Designing a minibinder against a Hymenobacter acyltransferase

A histidine sits on a short strand near the start of an acyltransferase from Hymenobacter sp. HDW8, with a ring that offers both a flat face and a hydrogen-bonding edge. That strand and the loops around it were the site for a 67-residue minibinder.

The target sequence: MYITTAAQIGDYTHLSPYITVIGGAQSTLIVEDFVTIAAGSRLICGSDRFMGDGFTSVTAPEQYRDTVDFGTIRCAKFSGIGTNVVIMPNVTIAEGSVIGACSLVTKDTEPWTIYVGVPARPIKIRPRAKMLEYAKQLGY

The starting binder: HRVRRVIIDVPDDEDEVASAKDFAASVIENRAKVDNIESVTVDVGDDVVTGVFSDGRRYRIEIRRIQ

A model of the two together, with the target as the first chain:
């Protein structure tokens, strides 16, 4: 696993192998309660500015490089991140939202909604009643 | 009474296990900063990383080796 950011990790969470979380110490990953992140997912909390006017390579002298964009990815309670998902900076995966395998998430998702694709789009509403009841029984 | 489980799965490789333990320790230390807790003691075990915060809270992250 390769992680360069600060991270906050909630209760009843599961992080699978080969996850990468990038963006440096000024960027943050927030994983709330009851979240699973499946294997191979890439959480890009901060990135080079490709829309800027400077070089992006660290091999270029610093005065000719753009700054790095720092940011936060938040995986809200009950969300699920499928295998080999890519999440762009400053995206919130909303409460109960699930991202299907091999998807690219470029924008915040809607609660209790399943997203798939490149870029990810909503395809189905996710049931929540039993999950919320079970969490309540656990004191959440 | 809450039972917390935080599980990080890693390949059964010493470098991957060491990396996961370092990450778990950093998460626990960051929790102290975020929650404005004076200090934390981190214990890095074989299969679990544990934080004992100065306010009495405990935080456990399990490191599970997979094949």
């Amino acid at each position: 696993m390769y992680i360069t950011t600060a991270a906050q990790i909630g209760d009843y969470t599961h992080l699978s192998p080969y996850i990468t979380v990038i963006g440096g110490a000024q960027s943050t990953l927030i994983v709330e309660d009851f979240v699973t992140i499946a294997a191979g997912s890439r959480l890009i909390c901060g990135s080079d500015r490709f829309m800027g006017d400077g070089f992006t390579s660290v091999t270029a002298p610093e005065q000719y490089r753009d700054t790095v964009d720092f940011g936060t990815i938040r995986c809200a309670k009950f969300s699920g991140i499928g295998t080999n998902v890519v999440i762009m900076p400053n995206v919130t995966i909303a409460e109960g939202s699930v991202i299907g395998a091999c998807s690219l998430v470029t924008k915040d998702t809607e609660p209790w909604t399943i997203y798939v694709g490149v870029p990810a789009r909503p395809i189905k509403i996710r049931p929540r009643a039993k999950m919320l009841e079970y969490a309540k029984q656990l004191g959440y | 009474h809450r039972v917390r489980r935080v599980i990080i799965d890693v390949p059964d490789d010493e470098d991957e296990v060491a990396s996961a333990k370092d990450f778990a320790a950093s998460v626990i230390e960051n929790r102290a900063k975020v929650d404005n807790i004076e200090s934390v003691t981190v214990d890095v075990g074989d299969d679990v990383v544990t934080g004992v915060f100065s306010d009495g809270r405990r935080y456990r992250i399990e490191i599970r080796r997979i094949q």

In the starting model, the binder's first strand ran alongside the target's, with R5, I7 and D9 making backbone hydrogen bonds to the target's Y12, T13 and L15. Binder D9 also hydrogen-bonded to the histidine, H14. Next to this pairing, the binder's first helix laid F23 across the target's M1, I3, A7, I9 and L15.

A script chose the changes, applying each set to the best design so far. Every structure and verdict here came from computer prediction, with nothing measured at the bench.

The first design made two changes, D22A in the binder's helix and E62T in its fourth strand. Neither acidic residue had been in regular contact with the target. With both replaced, recognition of the target was predicted to continue about as before. The alanine and threonine stayed clear of the interface too, which suggested that these two charges mattered little to it. The starting binder was kept.

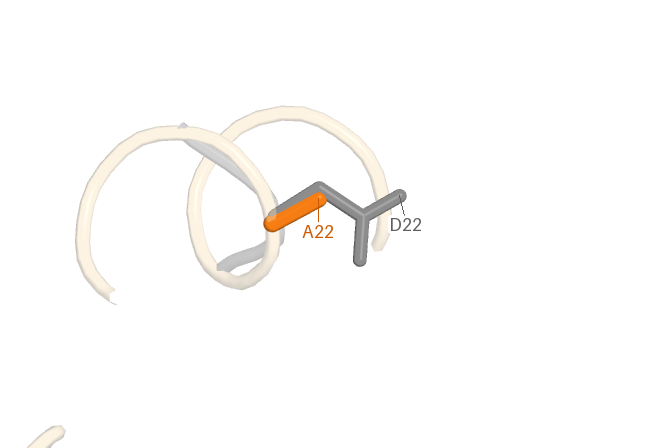
D22A, with the old side chain in gray and the new one in orange; target residues, blue in these close-ups, are too distant to appear here. Each close-up shows one of several predicted models, with close polar atoms joined by dashes; only those that persist from model to model count as bonds in the text.

Next came I8Y, on the binder's pairing strand, where the isoleucine had rested against the target's M1. The complex was predicted to form far less readily. The tyrosine reached both M1 and L15 of the target, and binder A20 now met M1 as well, so lost contact was not the explanation. Perhaps a large ring with a polar tip sat awkwardly among these greasy side chains. The change was dropped.

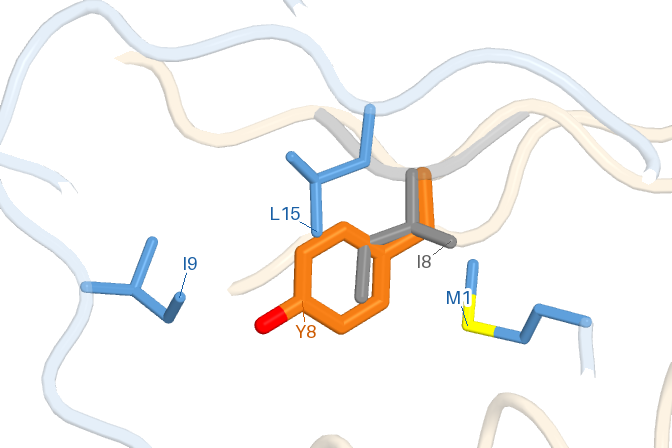
I8Y beside the target's M1, I9 and L15.

S19A removed a hydroxyl from the binder's helix that had hydrogen-bonded to the backbone of the target's M1. Predicted binding was essentially preserved. The alanine only grazed M1, so the hydrogen bond seemed dispensable, perhaps because water can serve an exposed chain end equally well. With no gain, the starting binder remained the best design so far.

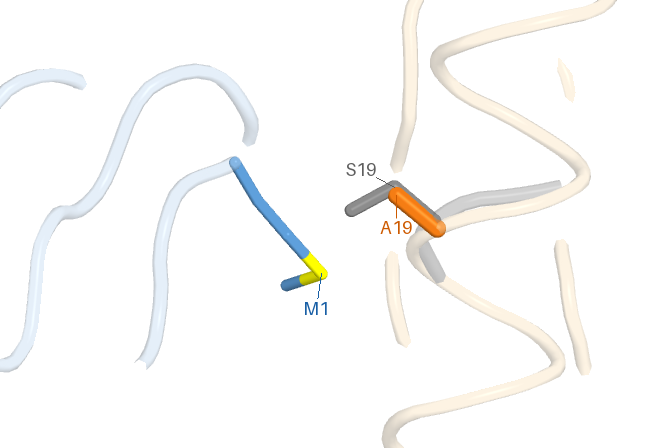
S19A next to the target's M1.

The following design combined S19A with V3F, N30E and R57Q. Binder V3 had brushed the target's Y12, S19 and N30 had hydrogen-bonded to the backbone of the target's M1 and A7 respectively, and R57 had no lasting contact. Against the starting binder, the modelled result was better, and all four changes were carried forward.

The new contacts were faint. Binder F3 lay just within reach of the target's D11, A19 of M1, and E30 of A6, A7 and Q8, while Q57 stayed away. Nothing there explained the gain. S19A had been neutral alone, but no single change could be credited.

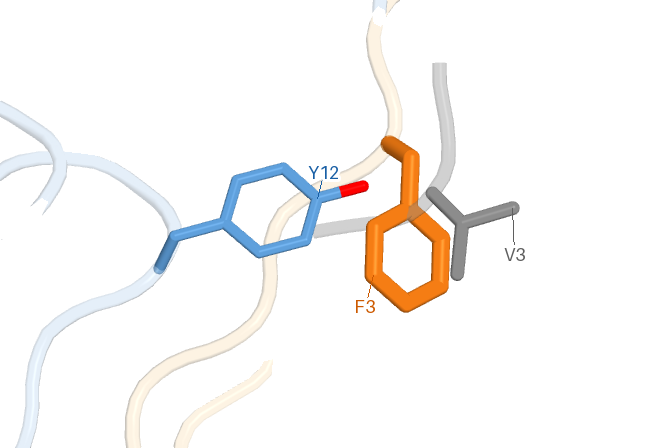
V3F near the target's Y12.

R60V and E62T then altered two residues on the binder's fourth strand, neither of which had engaged the target. Recognition was predicted to improve, and this became the best design so far. The new residues did not engage the target either. Valine and threonine branch close to the backbone and generally suit strands, so they may have steadied the binder's own sheet. E62T had made no evident difference alongside D22A, which hinted at R60V, though that change was never tried alone.

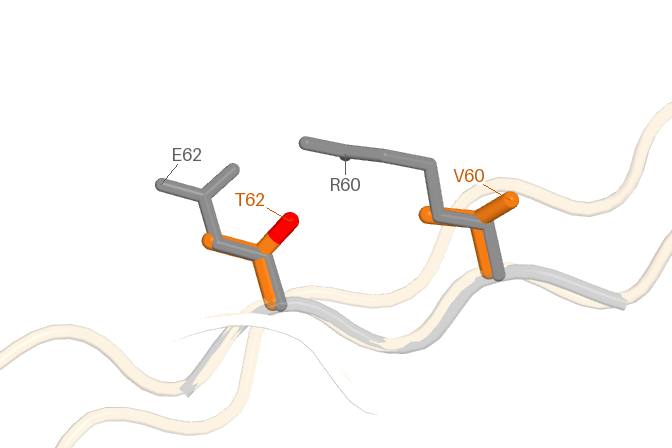
R60V and E62T, with no target residue near enough to draw.

Another design brought together V6S, E16L, E30G and V34I. Binder V6 had leaned on the target's I9, E16 had hydrogen-bonded to the backbone of M1, E30 had skimmed A6 through Q8, and V34 had rested on Q8. The complex was expected to form much less readily, and the set was discarded. The model could not place the binder reliably, leaving no new contacts to read. A polar serine facing I9, a lost hydrogen bond and a flexible glycine in the helix were all plausible causes.

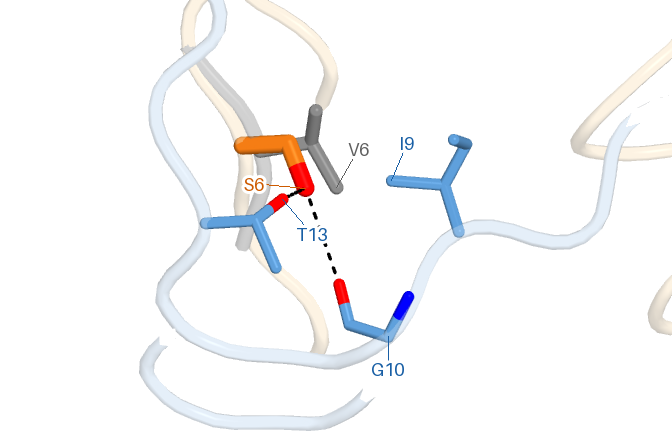
V6S with the target's I9, G10 and T13.

R5D and P11A changed opposite ends of the binder's pairing strand. In the best design so far, R5 paired with the backbone of the target's Y12 and T13, bonded to D11 through both its backbone and a salt bridge, and lay against Y12 while hydrogen-bonding to it. Binder P11 sat against the target's P17 and Y18. Predicted binding was greatly diminished, and neither change was kept.

Binder D5 still touched Y12 and paired with T13, but its bonds to D11 and Y12 were gone, and A11 reached only Y18. Putting a negative charge beside the target's D11 was a likely problem, although the lost proline contact could have contributed.

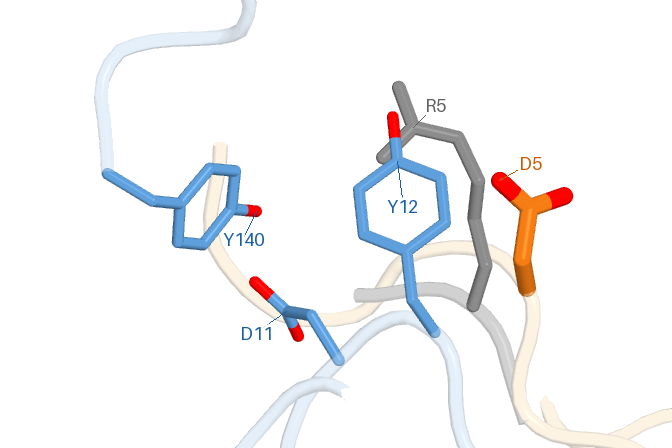
R5D among the target's D11, Y12 and Y140.

Four chemically conservative changes followed: R4K, V6I, I8L and Y59F. Binder R4 had lain against the target's D11 and V6 against I9, I8 had lightly touched M1 and L15, and Y59 had hydrogen-bonded to the backbone of I9. The prediction was far worse than for the best design so far, which stayed in place.

Several contacts looked richer. Binder K4 formed a salt bridge with D11, I6 reached G10 as well as I9, and L8 settled against L15. But F59, lacking a hydroxyl, lost the hydrogen bond and only skirted I9 and D11. That loss, or the altered shapes along the strand, may have outweighed the additions.

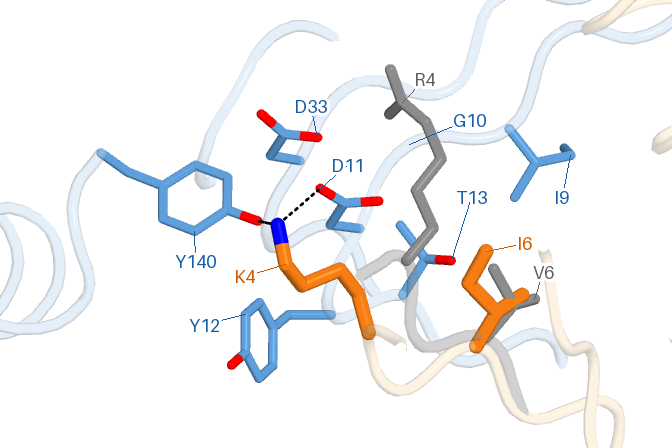
R4K and V6I, with target residues including I9, G10, D11 and Y12.

The next design carried R4A, V6T, D9R and F23K. Binder R4 and V6 had contacted the target's D11 and I9. D9 had bonded to H14, touched P17 and paired with L15, and F23 had covered the greasy patch around I9 and L15. Recognition was predicted to deteriorate sharply, with no trustworthy arrangement of the two proteins, and the design was set aside. A charged lysine would be a poor match for that patch, and arginine could hardly mimic aspartate at H14, but the four effects could not be separated.

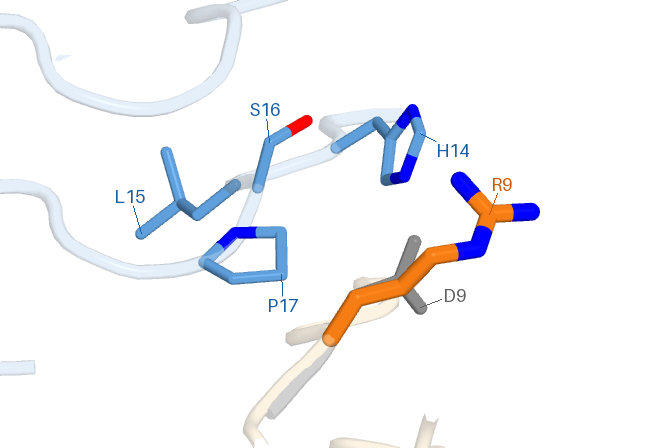
D9R beside the target's H14, L15, S16 and P17.

A20L enlarged a residue in the binder's helix that had been in marginal contact with the target's M1. The complex was predicted to form less readily, so alanine stayed. The leucine made no firmer contact with M1, and the contacts gave no clear reason for the decline. The extra bulk may have crowded the binder's own neighboring side chains.

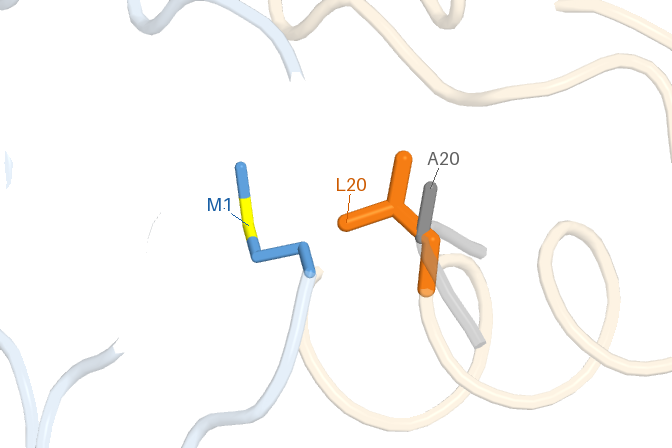
A20L near the target's M1.

R2H, A20F, E30D and R31Y came as a group. Binder R2 had rested on the target's Y140, while the other three had made glancing contacts: A20 with M1, E30 with A6 through Q8, and R31 with Q8 and I9. Modelled binding was diminished, and the group was not adopted.

Binder H2, D30 and Y31 all lost touch with the target. F20 did settle against M1, but F23 lost its own contact there. As with leucine, more bulk at position 20 may have disturbed its surroundings, though here the other changes could equally have been responsible.

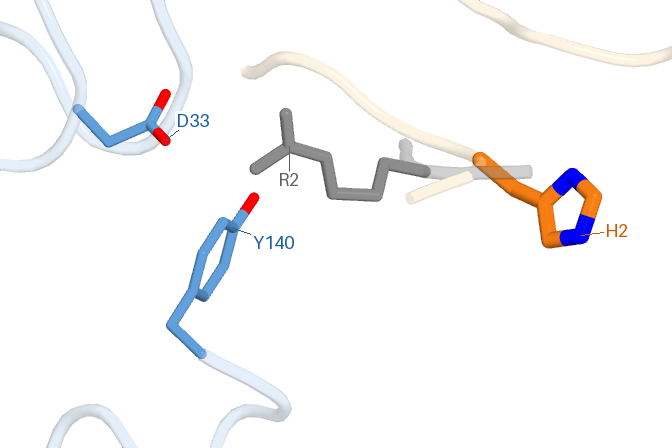
R2H with the target's D33 and Y140.

F3V restored the binder's original valine, replacing a phenylalanine that had only brushed the target's D11. Compared with the best design so far, the prediction was better, and the change was carried forward. Valine made faint contact with the target's D11 and Y140, and binder R2 no longer rested on Y140, so contacts did not account for the gain. Valine may simply have suited the start of the strand. The earlier four-change design had probably improved in spite of V3F.

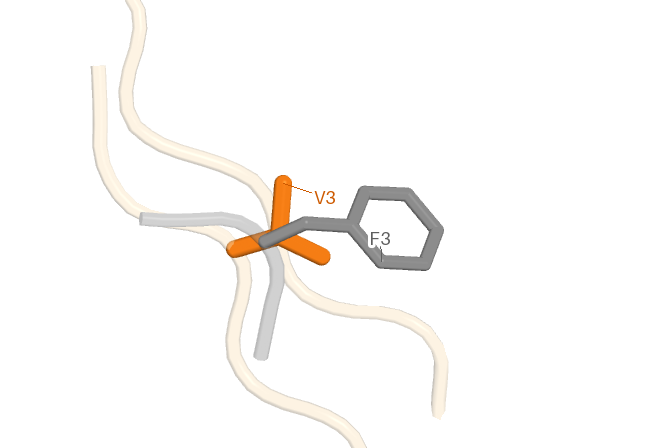
F3V, with no target residue close enough to show.

I7T put a polar side chain in the middle of the binder's pairing strand. The isoleucine had lain against the target's H14 while its backbone bonded to T13 and L15. Recognition was expected to stay about the same. Threonine kept all of these contacts, suggesting that a similarly branched shape was enough beside the partly polar histidine. The best design so far retained isoleucine.

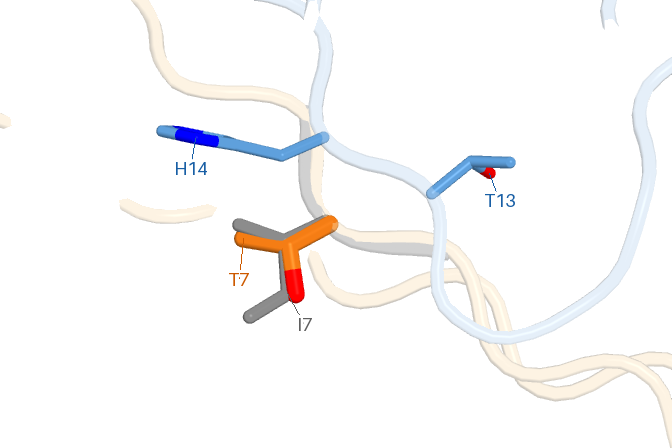
I7T beside the target's T13 and H14.

R5E was then paired with R31V. Binder R5 had held its network with the target's D11, Y12 and T13, and R31 had skimmed Q8 and I9. The complex was predicted to form far less readily, and both changes were dropped.

Binder E5 kept only the backbone pairing with Y12 and T13. Elsewhere, binder V31 met Q8, V27 met A7 and R4 formed a salt bridge with D11, while R4 lost G10 and I8 lost L15. The result echoed R5D and pointed to a poor fit for acids near D11, although both designs had included a second change.

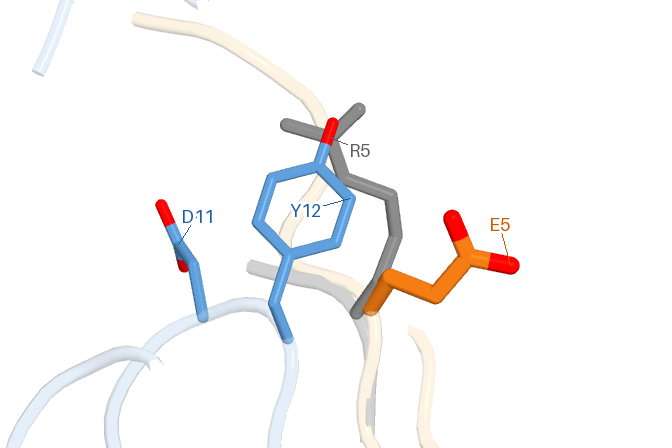
R5E facing the target's D11 and Y12.

V3F returned, this time with D47N. Binder V3 had lightly touched the target's D11 and Y140, and D47 sat in a loop with no persistent target contact. Predicted binding was diminished, so the pair was not kept. F3 grazed only D11, and N47 stayed off the target. Binder R4 lost its contact with G10, and both I8 and F23 lost L15. This agreed with the earlier preference for valine, though D47N might have shared the blame.

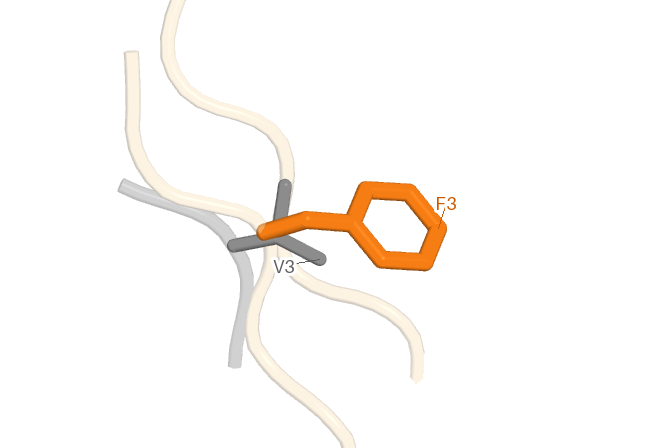
V3F, with no target residue within drawing range.

R5K kept the positive charge at the binder position where arginine had engaged the target's D11, Y12 and T13. The modelled result was worse than the best design so far, and arginine stayed. Lysine preserved the backbone hydrogen bonds to all three but lost the salt bridge to D11 and the other contacts with Y12. Charge alone was apparently not enough. Arginine's longer reach and flat, hydrogen-bonding tip probably let it serve the aspartate and tyrosine together.

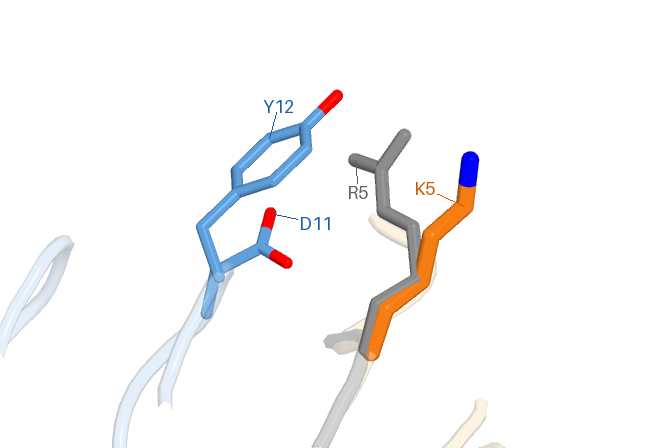
R5K facing the target's D11 and Y12.

The best design overall was the one produced by F3V. It differed from the start by S19A, N30E, R57Q, R60V and E62T, and was predicted to bind far better, with a confidently modelled interface. None of these five new residues made a firm contact with the target, so any benefit was probably indirect.

The final binder: HRVRRVIIDVPDDEDEVAAAKDFAASVIEERAKVDNIESVTVDVGDDVVTGVFSDGQRYVITIRRIQ

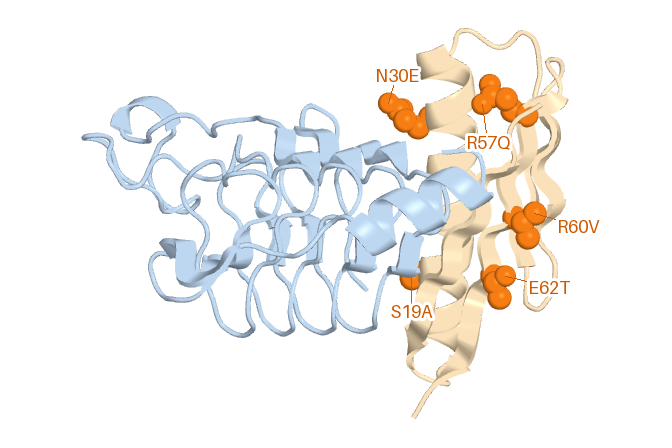
The final complex, with the target in pale blue, the binder in pale orange and the side chains that differ from the start as orange spheres.

For this target, the predictions favored a binder strand paired with the backbone of Y12, T13 and L15 through positions 5, 7 and 9. The clearest preference was for arginine at binder position 5, serving the target's D11 and Y12. Position 3 did better with valine than phenylalanine, position 7 accepted isoleucine or threonine, and position 8 favored isoleucine over tyrosine. In the helix, position 20 preferred to stay small, and position 19 did not need its hydroxyl.

The best model also kept binder F23 over the greasy patch, V6 against I9, D9 at H14, P11 against P17 and Y18, and the hydrogen bonds from E16 and Y59 to the target's backbone. These were only changed in groups, all predicted to be far worse, so they looked worth preserving without being individually proven. The predictions argued against acids facing D11, extra bulk around M1, and assuming that more contacts make a better design.